# A nanobody against the basic strand of Ribonuclease G

An arginine stands on a loop of Ribonuclease G from Pasteurellaceae, just ahead of a strand that carries lysines and exposed backbone groups. With the neighbouring helices, it forms the site addressed here by a 124-residue nanobody. The structures and the direction of every binding change come from computation, and none has been checked by experiment.

The target, possibly a single domain of the enzyme, is: MLCDECPTCHGRGRVKTVETVCYEIMREIIRVYHLFSSEQFVVYASPAVSEYLINEESHGLLPEVEMFIGKRVKVKTEQFYNQEQFDVVVM

The starting nanobody is: QVQLQESGGGLVQTGGSLRLSCKASGRTSSIGSSAWSRQAPGKQREFVASIRFLNGKTYYSGSVKGRFTVSRDNAKETVYLQMNDLKPEDSAVYYCAADDSARGSSDLSWYEYWGRGTQVTVSS

In silico complex, binder last:
């Protein structure tokens, strides 16, 4: 019953959760920060991941990363990205 | 590549209302957030309100919260600022701003695109 009423539950296996992708994005920002000098970072992500990233600001994920790296992190939605697809770009 | 045009300013008595419009033109499909700011004579430009396009979430400065409402008409590429219970301290040039990022910010340096402004004058 719960699996039938929760279509996202059967996406396990090869499809990462939105939350997992968000943590991967934070990790990638920090990795890129150590490699390049930049004034700001741009994250390109799917609509679902983008919405989670901007709604999760109250939980401190993006603000904590911004505080640590001392740079702005902007989020741009890519309508055709699948849920696991993202890019971190420096500017 | 994005141009913003404010309208709807004018003279109003204390306690009155105005609705400002900000129409975007050019390559508007990439815009993810918008904000309103204002600048009174002799003062720094200050944040008023913002809206995130992806989820419709809005943010307000303390001085306007409860009196002002920011909204967006997706079909018309237009963002609005409804200003109620206006006070003389609200008198300023109001500027519309926008950015490609979905996040937005109360930090006005965040926004790449800016309008020319519209004057709001609230008489005693």
């Amino acid at each position: 019953m719960l699996c039938d009423e929760c279509p996202t539950c059967h996406g396990r296996g090869r499809v990462k959760t939105v939350e997992t992708v968000c943590y991967e994005i934070m990790r990638e920002i920090i990795r890129v920060y150590h490699l390049f000098s930049s004034e700001q970072f741009v994250v390109y992500a799917s609509p679902a991941v983008s919405e989670y990233l901007i709604n999760e600001e109250s939980h401190g994920l993006l603000p904590e990363v911004e505080m640590f790296i001392g740079k702005r992190v902007k989020v741009k939605t890519e309508q055709f990205y699948n849920q696991e697809q993202f890019d971190v770009v420096v500017m | 590549q994005v141009q913003l045009q404010e309208s709807g300013g004018g003279l109003v008595q204390t306690g009155g209302s105005l609705r400002l419009s900000c129409k975007a033109s050019g390559r508007t499909s990439s815009i993810g957030s918008s904000a309103w700011s204002r600048q009174a004579p002799g003062k720094q430009r200050e944040f008023v309100a913002s809206i995130r396009f992806l989820n419709g979430k809005t943010y307000y400065s303390g001085s306007v919260k409860g009196r002002f409402t920011v909204s967006r008409d997706n079909a018309k590429e237009t963002v609005y600022l409804q200003m109620n219970d206006l006070k003389p301290e609200d008198s300023a040039v109001y500027y519309c701003a926008a950015d490609d990022s979905a996040r937005g910010s109360s930090d006005l340096s965040w926004y790449e695109y800016w309008g020319r402004g519209t004057q709001v004058t609230v008489s005693s």

Numbering is sequential along each chain and follows no antibody scheme. At the outset, the binder's CDR3 runs along the target from Arg72 to Lys76. Binder Ala102 pairs with the backbone of target Val75, while binder Arg103 reaches across target Ile54 and Leu62 to Glu57 and Glu66. CDR2 meets the helix bearing target Ser50, Glu51 and Ile54. Each variant carries replacements in the binder and is compared with the parent, the best design up to that point.

## The strand and its flanks

The first variant, R52Y with W110E, brings a large predicted loss, and the parent stays. In the parent, binder Arg52 forms a salt bridge with target Glu57 and a hydrogen bond to the Ile54 backbone, while binder Trp110 lies against target Arg72 and Lys74. The variant cannot be placed reliably. Losing either the charge or the broad aromatic surface could be responsible.

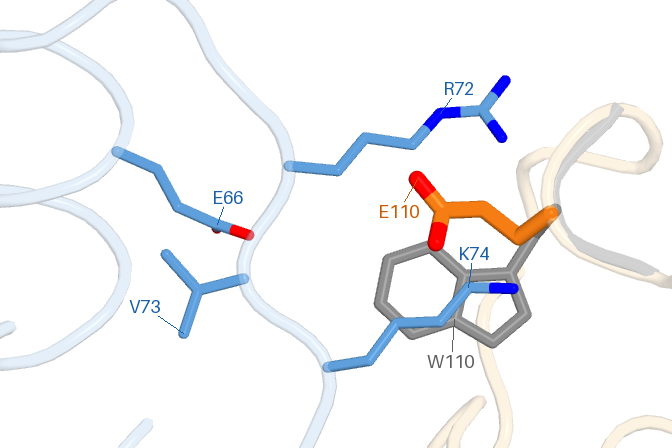
W110E, laid onto the parent's pose near target Arg72 and Lys74, with the old side chain gray, the new one orange and target residues blue. In every panel, a dashed line is a polar contact in that particular model; the text counts only contacts that most of the models share.

With D100E and S101D, predicted affinity rises, and this variant becomes the parent. Binder Glu100 keeps the salt bridge to target Lys76, and binder Asp101, like the serine before it, touches target Lys74 and bonds to the Val75 backbone. Binder Arg52 gains a salt bridge to target Glu56 and binder Leu54 reaches Pro47, although binder residues 109 and 110 give up backbone hydrogen bonds. Extra negative charge beside a basic strand is a plausible source of the gain.

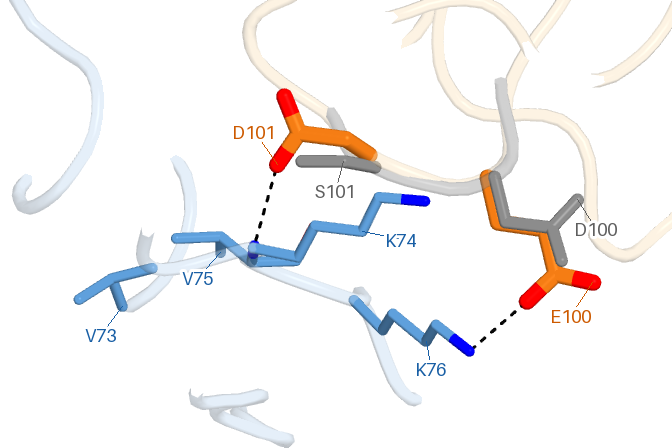
S101D and D100E beside target Val73, Lys74, Val75 and Lys76.

E100D with L108P leaves the ranking essentially unchanged and is not carried forward. The shorter acid still pairs with target Lys76, and neither leucine nor proline at binder position 108 makes a lasting contact. Side-chain length at position 100 seems to matter little here.

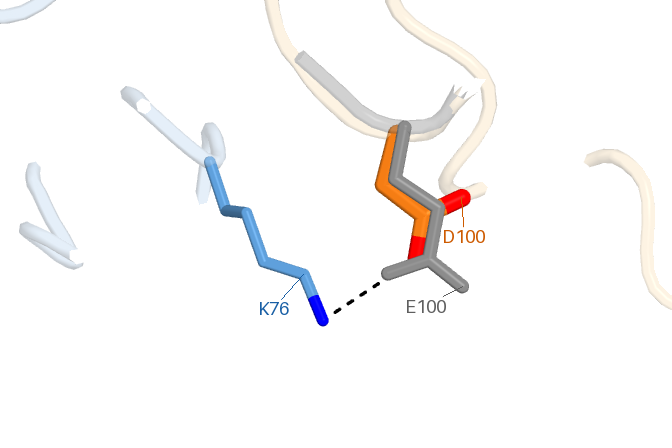
E100D next to target Lys76.

## CDR2 and the outer part of CDR3

K57R and S109D together produce no clear predicted change, so the parent is kept. Binder Lys57 forms a salt bridge with target Glu56, whereas the arginine only grazes target Asn55. Binder Asp109 loses the serine's faint contact with target Arg72, although binder Ser105 now hydrogen-bonds to that residue. An acid near a basic patch does not necessarily find a partner.

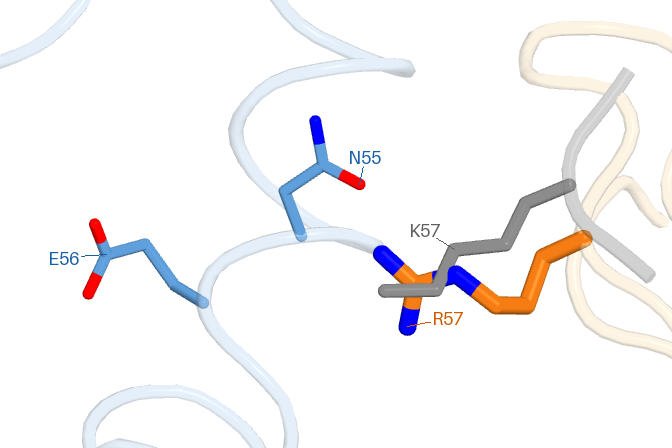
K57R near target Asn55 and Glu56.

The combination of Y59V, L108P and E112D gives a predicted gain, and all three pass into the new parent. Binder Val59 gives up the tyrosine's hydrogen bond to target Glu56, and Pro108 makes no lasting contact. Binder Asp112, however, forms a salt bridge with target Lys74 that the longer glutamate did not. This is the likeliest explanation, though the replacement is not isolated. In this parent, binder Asp99 and Asp101 also pair with target Arg72.

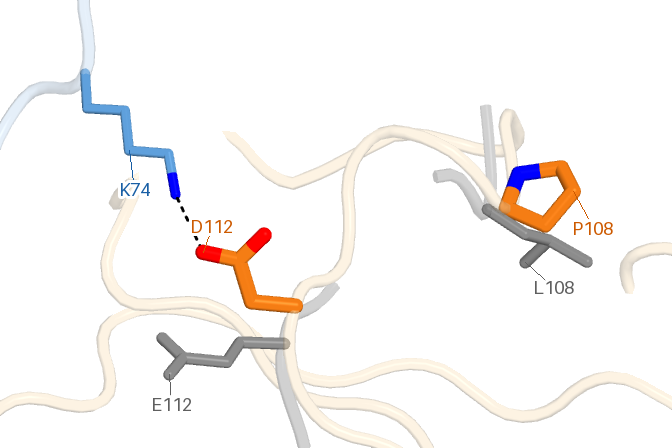
E112D and L108P, with target Lys74.

## Facing the loop arginine and the lysines

A variant carrying N55S, D101F and W110F ranks far lower and is set aside. It has no dependable bound arrangement. In the parent, binder Asp101 pairs with target Arg72 and bonds to the Val75 backbone, binder Trp110 rests against Arg72, and binder Asn55 merely brushes target Glu51. Phenylalanine has neither the aspartate's charge nor the tryptophan's breadth, so the hold on Arg72 may suffer at both positions.

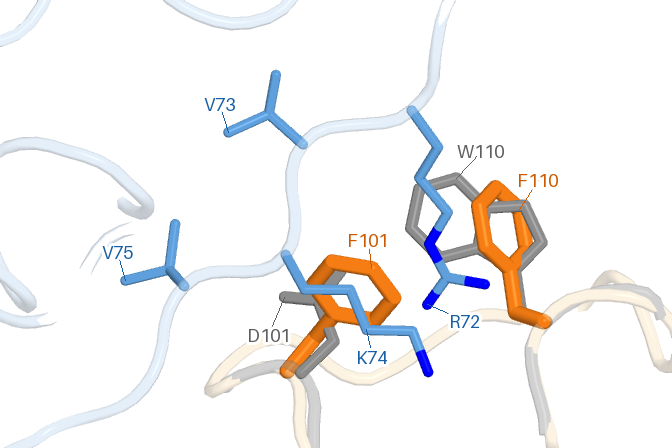
D101F and W110F, laid onto the parent's pose beside target Arg72 to Val75.

L54F with D101F leads to a steep fall in predicted affinity, and the parent stands. Binder Leu54 normally sits against target Pro47, Ser50 and Glu51, where a rigid ring may fit poorly. The variant has no reliable placement, but neither did the previous one with Phe101, so the result says little about position 54 alone.

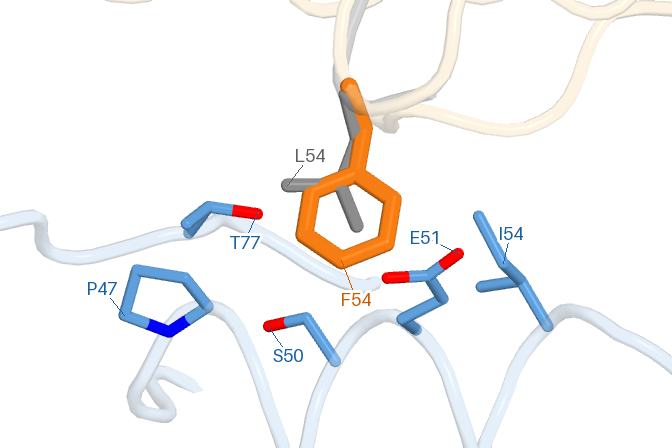
L54F, laid onto the parent's pose near target Pro47, Ser50, Glu51 and Ile54.

S33A, V59Y and E100D rank about level with the parent, which is retained. Binder position 33 stays clear of the target, and binder Asp100 keeps the salt bridge to target Lys76. The restored Tyr59 regains its hydrogen bond to target Glu56 without evident benefit. This suggests that Y59V contributed little to the earlier gain.

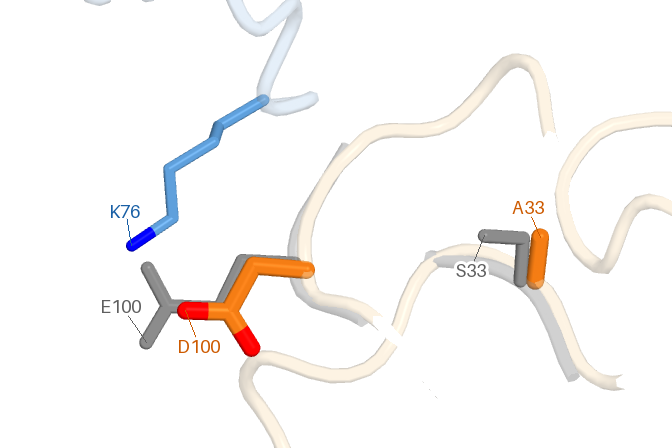
E100D and S33A, with target Lys76.

For E100W, S109Q and W110Q the result is a predicted loss, and none is kept. Binder Trp100 spreads over target Val42, Lys74, Val75 and Lys76 but cannot form the glutamate's salt bridge. Binder Gln110 bonds to target Lys74 through the backbone and no longer covers Arg72, while Gln109 makes no lasting contact. The salt bridges from binder Asp99 to Arg72 and from Asp112 to Lys74 also disappear. The added nonpolar contact apparently fails to repay these losses.

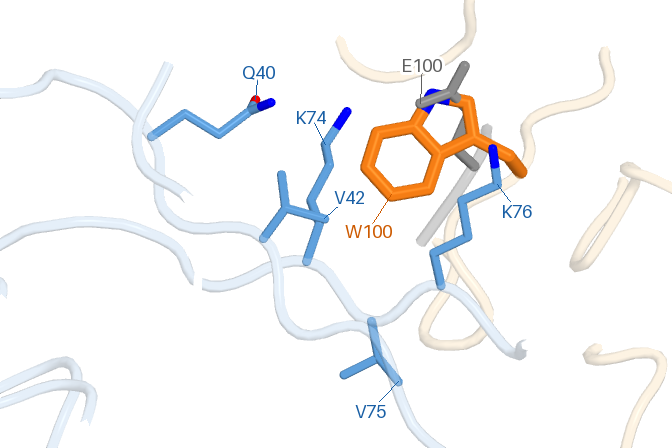
E100W among target Gln40, Val42, Lys74, Val75 and Lys76.

L54F, D101E and R103G together cause a large predicted loss and are discarded. In the parent, binder Arg103 lies across target Ile54 and Leu62, pairs with Glu66 and bonds to the Val73 backbone. Glycine can replace none of that side chain's work, and Glu101 retains the charge but alters its reach. With binder Leu54 changed as well and no trustworthy structure, the causes cannot be separated.

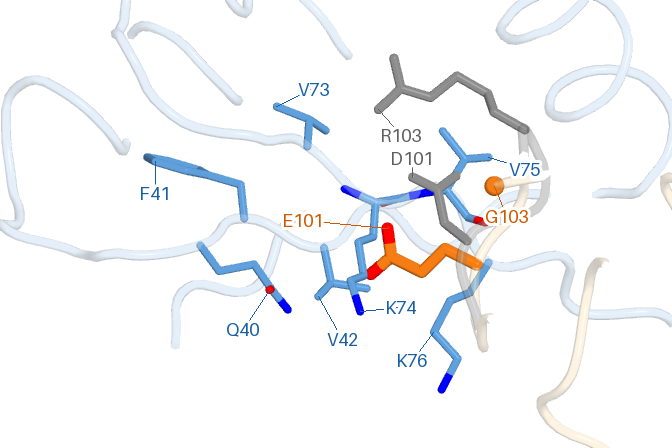
R103G and D101E, laid onto the parent's pose near target Val42 and Val73 to Lys76.

With D99N, D101G and D112N, the design ranks far below the parent, which stays. These replacements remove the binder aspartates that pair with target Arg72 and Lys74, and no convincing complex emerges. Asparagine keeps roughly the shape of aspartate without its charge, so the result fits a collective need for acids here. Glycine may also loosen the loop.

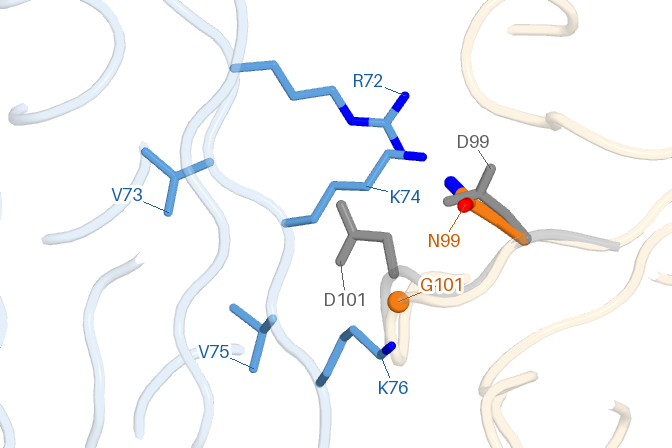
D101G and D99N, laid onto the parent's pose along target Arg72 to Lys76.

N55Y, E100D and D101N send predicted affinity sharply down and are not adopted. The binder again lacks a reliable position on the target. Since E100D has been tolerated before, suspicion falls on binder Asn101, which cannot form a salt bridge with target Arg72, or on the bulky binder Tyr55 near target Glu51.

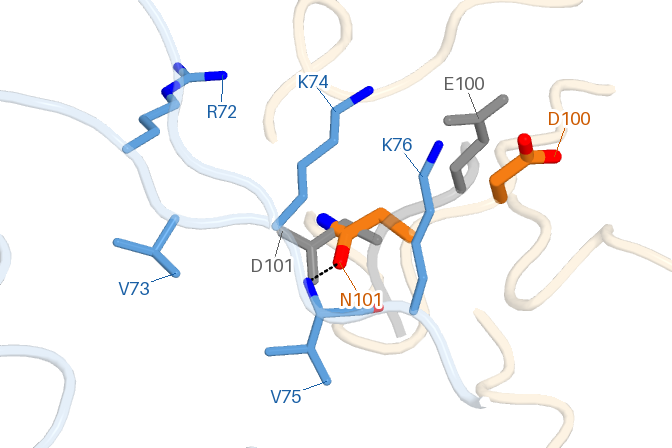
D101N and E100D beside target Arg72 to Lys76.

## The helical side of the site

The pair L54I and D112V ranks lower, leaving the parent in place. Binder Ile54 touches target Glu51 and Ile54 but loses the leucine's contacts with Pro47 and Ser50, perhaps because it branches closer to the backbone. Binder Val112 only brushes target Lys74, and the salt bridges from binder Asp99 and Asp101 to target Arg72 vanish too. Either replacement could contribute.

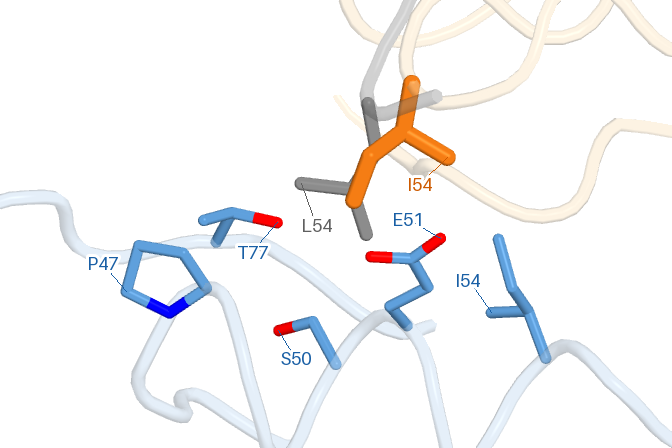
L54I near target Pro47, Ser50, Glu51 and Ile54.

N55S with E100D yields a predicted loss and is dropped. Binder Ser55 grazes target Glu51 just as the asparagine does, and binder Asp100 still pairs with target Lys76. Binder Ala102 loses its close fit against target Val75, but that also happened with S33A, V59Y and E100D, which ranked level. The contacts do not explain this outcome.

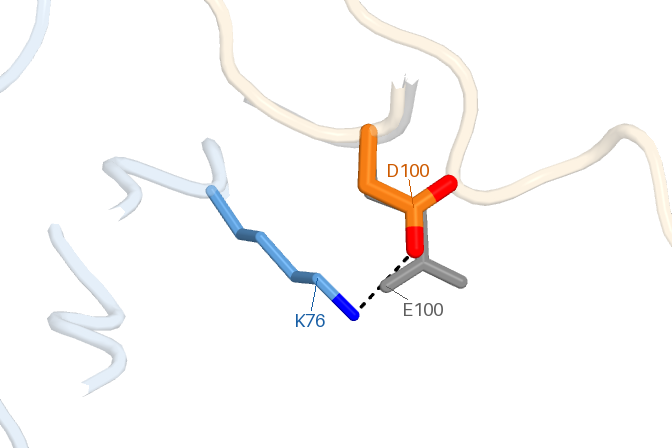
E100D beside target Lys76.

Predicted affinity falls a long way with L54G and R103K, so the parent remains. Binder Gly54 loses contact with the helix. Binder Lys103 keeps target Ile54 and the salt bridge to Glu66, but loses Leu62 and the hydrogen bond to the Val73 backbone. Binder Asp99 and Asp101 also part from target Arg72. Arginine's broad, hydrogen-bonding head may matter beyond its charge, though the missing leucine could account for much of the loss.

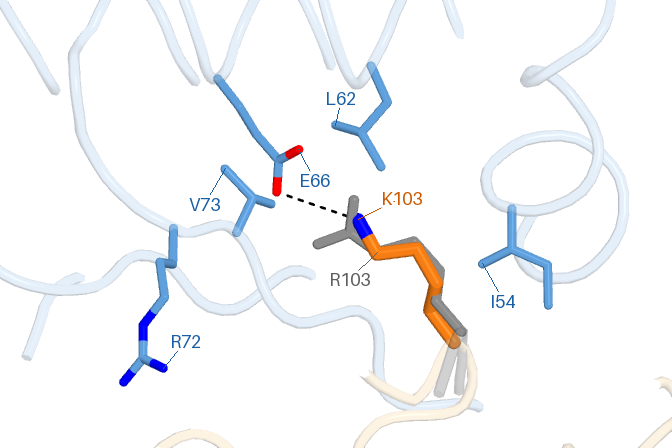
R103K among target Ile54, Leu62, Glu66, Arg72 and Val73.

## The centre of CDR3

N55S, D101N and S109N amount to a large predicted loss and go no further. No reliable complex is obtained. Earlier variants retained one with binder Ser55 or with other residues at position 109, which points towards D101N and the missing charge opposite target Arg72. That replacement is never tested alone, however.

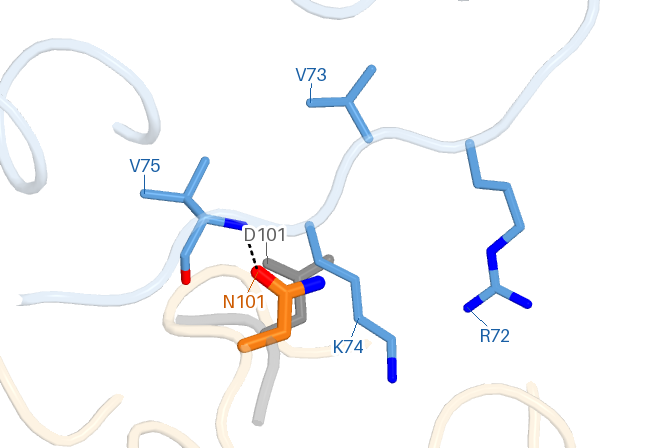
D101N near target Arg72, Val73, Lys74 and Val75.

K57R, A102S and S109D leave predicted affinity about where it was, and the parent is unchanged. Binder Ser102 preserves the backbone pairing with target Val75 and trades the alanine's nonpolar contacts with Ile54 and Val75 for a hydrogen bond to Thr77. Binder Arg57 gains a salt bridge to target Glu56, while Asp109 stays at the fringe of target Arg72. The new polar contacts bring no evident net advantage.

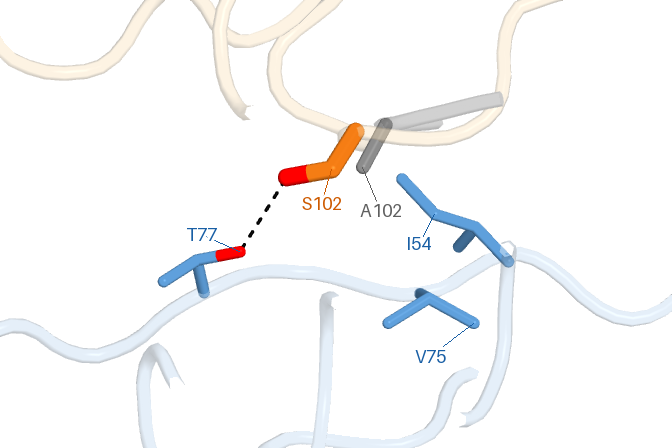
A102S beside target Ile54, Val75 and Thr77.

E100D and D101S, which restore the starting residues, rank lower and are not retained. Binder Asp100 still pairs with target Lys76. Binder Ser101 keeps the contact with target Lys74 and the bond to the Val75 backbone, but both it and binder Asp99 lack a salt bridge to Arg72. This supports a benefit from charge at position 101. Because neutral serine still allows a defined complex, charge alone probably does not explain the larger losses with other residues there.

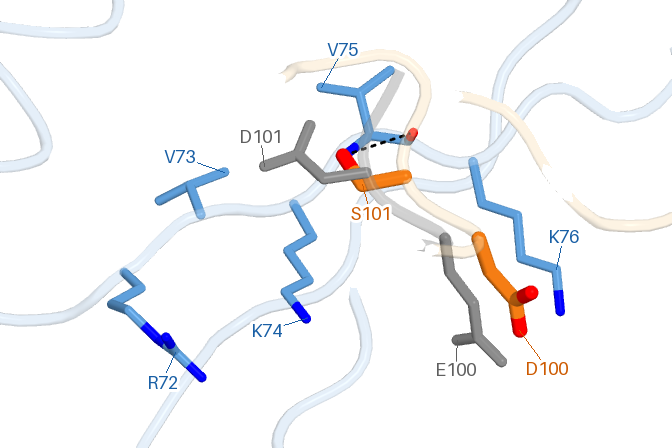
E100D and D101S along target Arg72 to Lys76.

## What the target asks of a binder

The best design overall carries Y59V, D100E, S101D, L108P and E112D. It ranks far higher than the starting nanobody, and its predicted interface is of moderate confidence.

Its sequence is: QVQLQESGGGLVQTGGSLRLSCKASGRTSSIGSSAWSRQAPGKQREFVASIRFLNGKTVYSGSVKGRFTVSRDNAKETVYLQMNDLKPEDSAVYYCAADEDARGSSDPSWYDYWGRGTQVTVSS

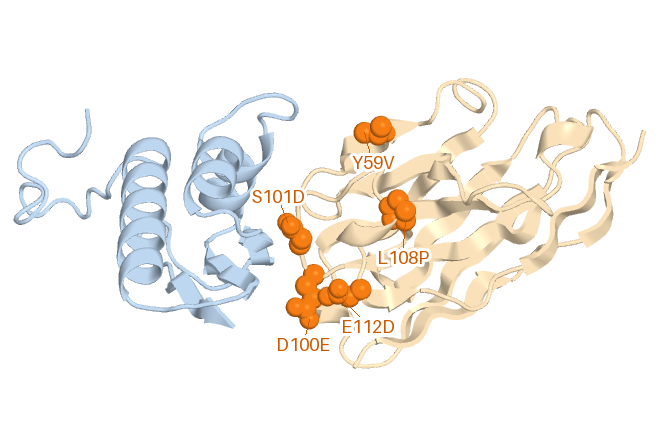
The whole final complex, with the target pale blue, the binder pale orange and side chains that differ from the start as orange spheres.

The predictions favor an acidic CDR3 facing target Arg72, Lys74 and Lys76. Aspartates at binder positions 99, 101 and 112 serve Arg72 and Lys74, while either acid at position 100 reaches Lys76. A small residue at 102, alanine or serine, maintains the backbone pairing with target Val75. Binder Arg103 links the strand to the helices through target Val73, Ile54, Leu62 and Glu66, and binder Trp110 covers Arg72. In CDR2, the favored design keeps Arg52 against target Ile54 and Leu54 against Pro47, Ser50 and Glu51.

Binder positions 33, 57, 59, 108 and 109 appear tolerant of the residues tried, and extra contacts to target Glu56 show no clear predicted benefit. The predictions argue against neutralizing the CDR3 acids, trading them for aromatic bulk, or moving away from Asp101, Arg103, Trp110 and Leu54, and they counsel caution at binder Asn55. Since every variant combines replacements, these preferences are firmer as a pattern than at any single position.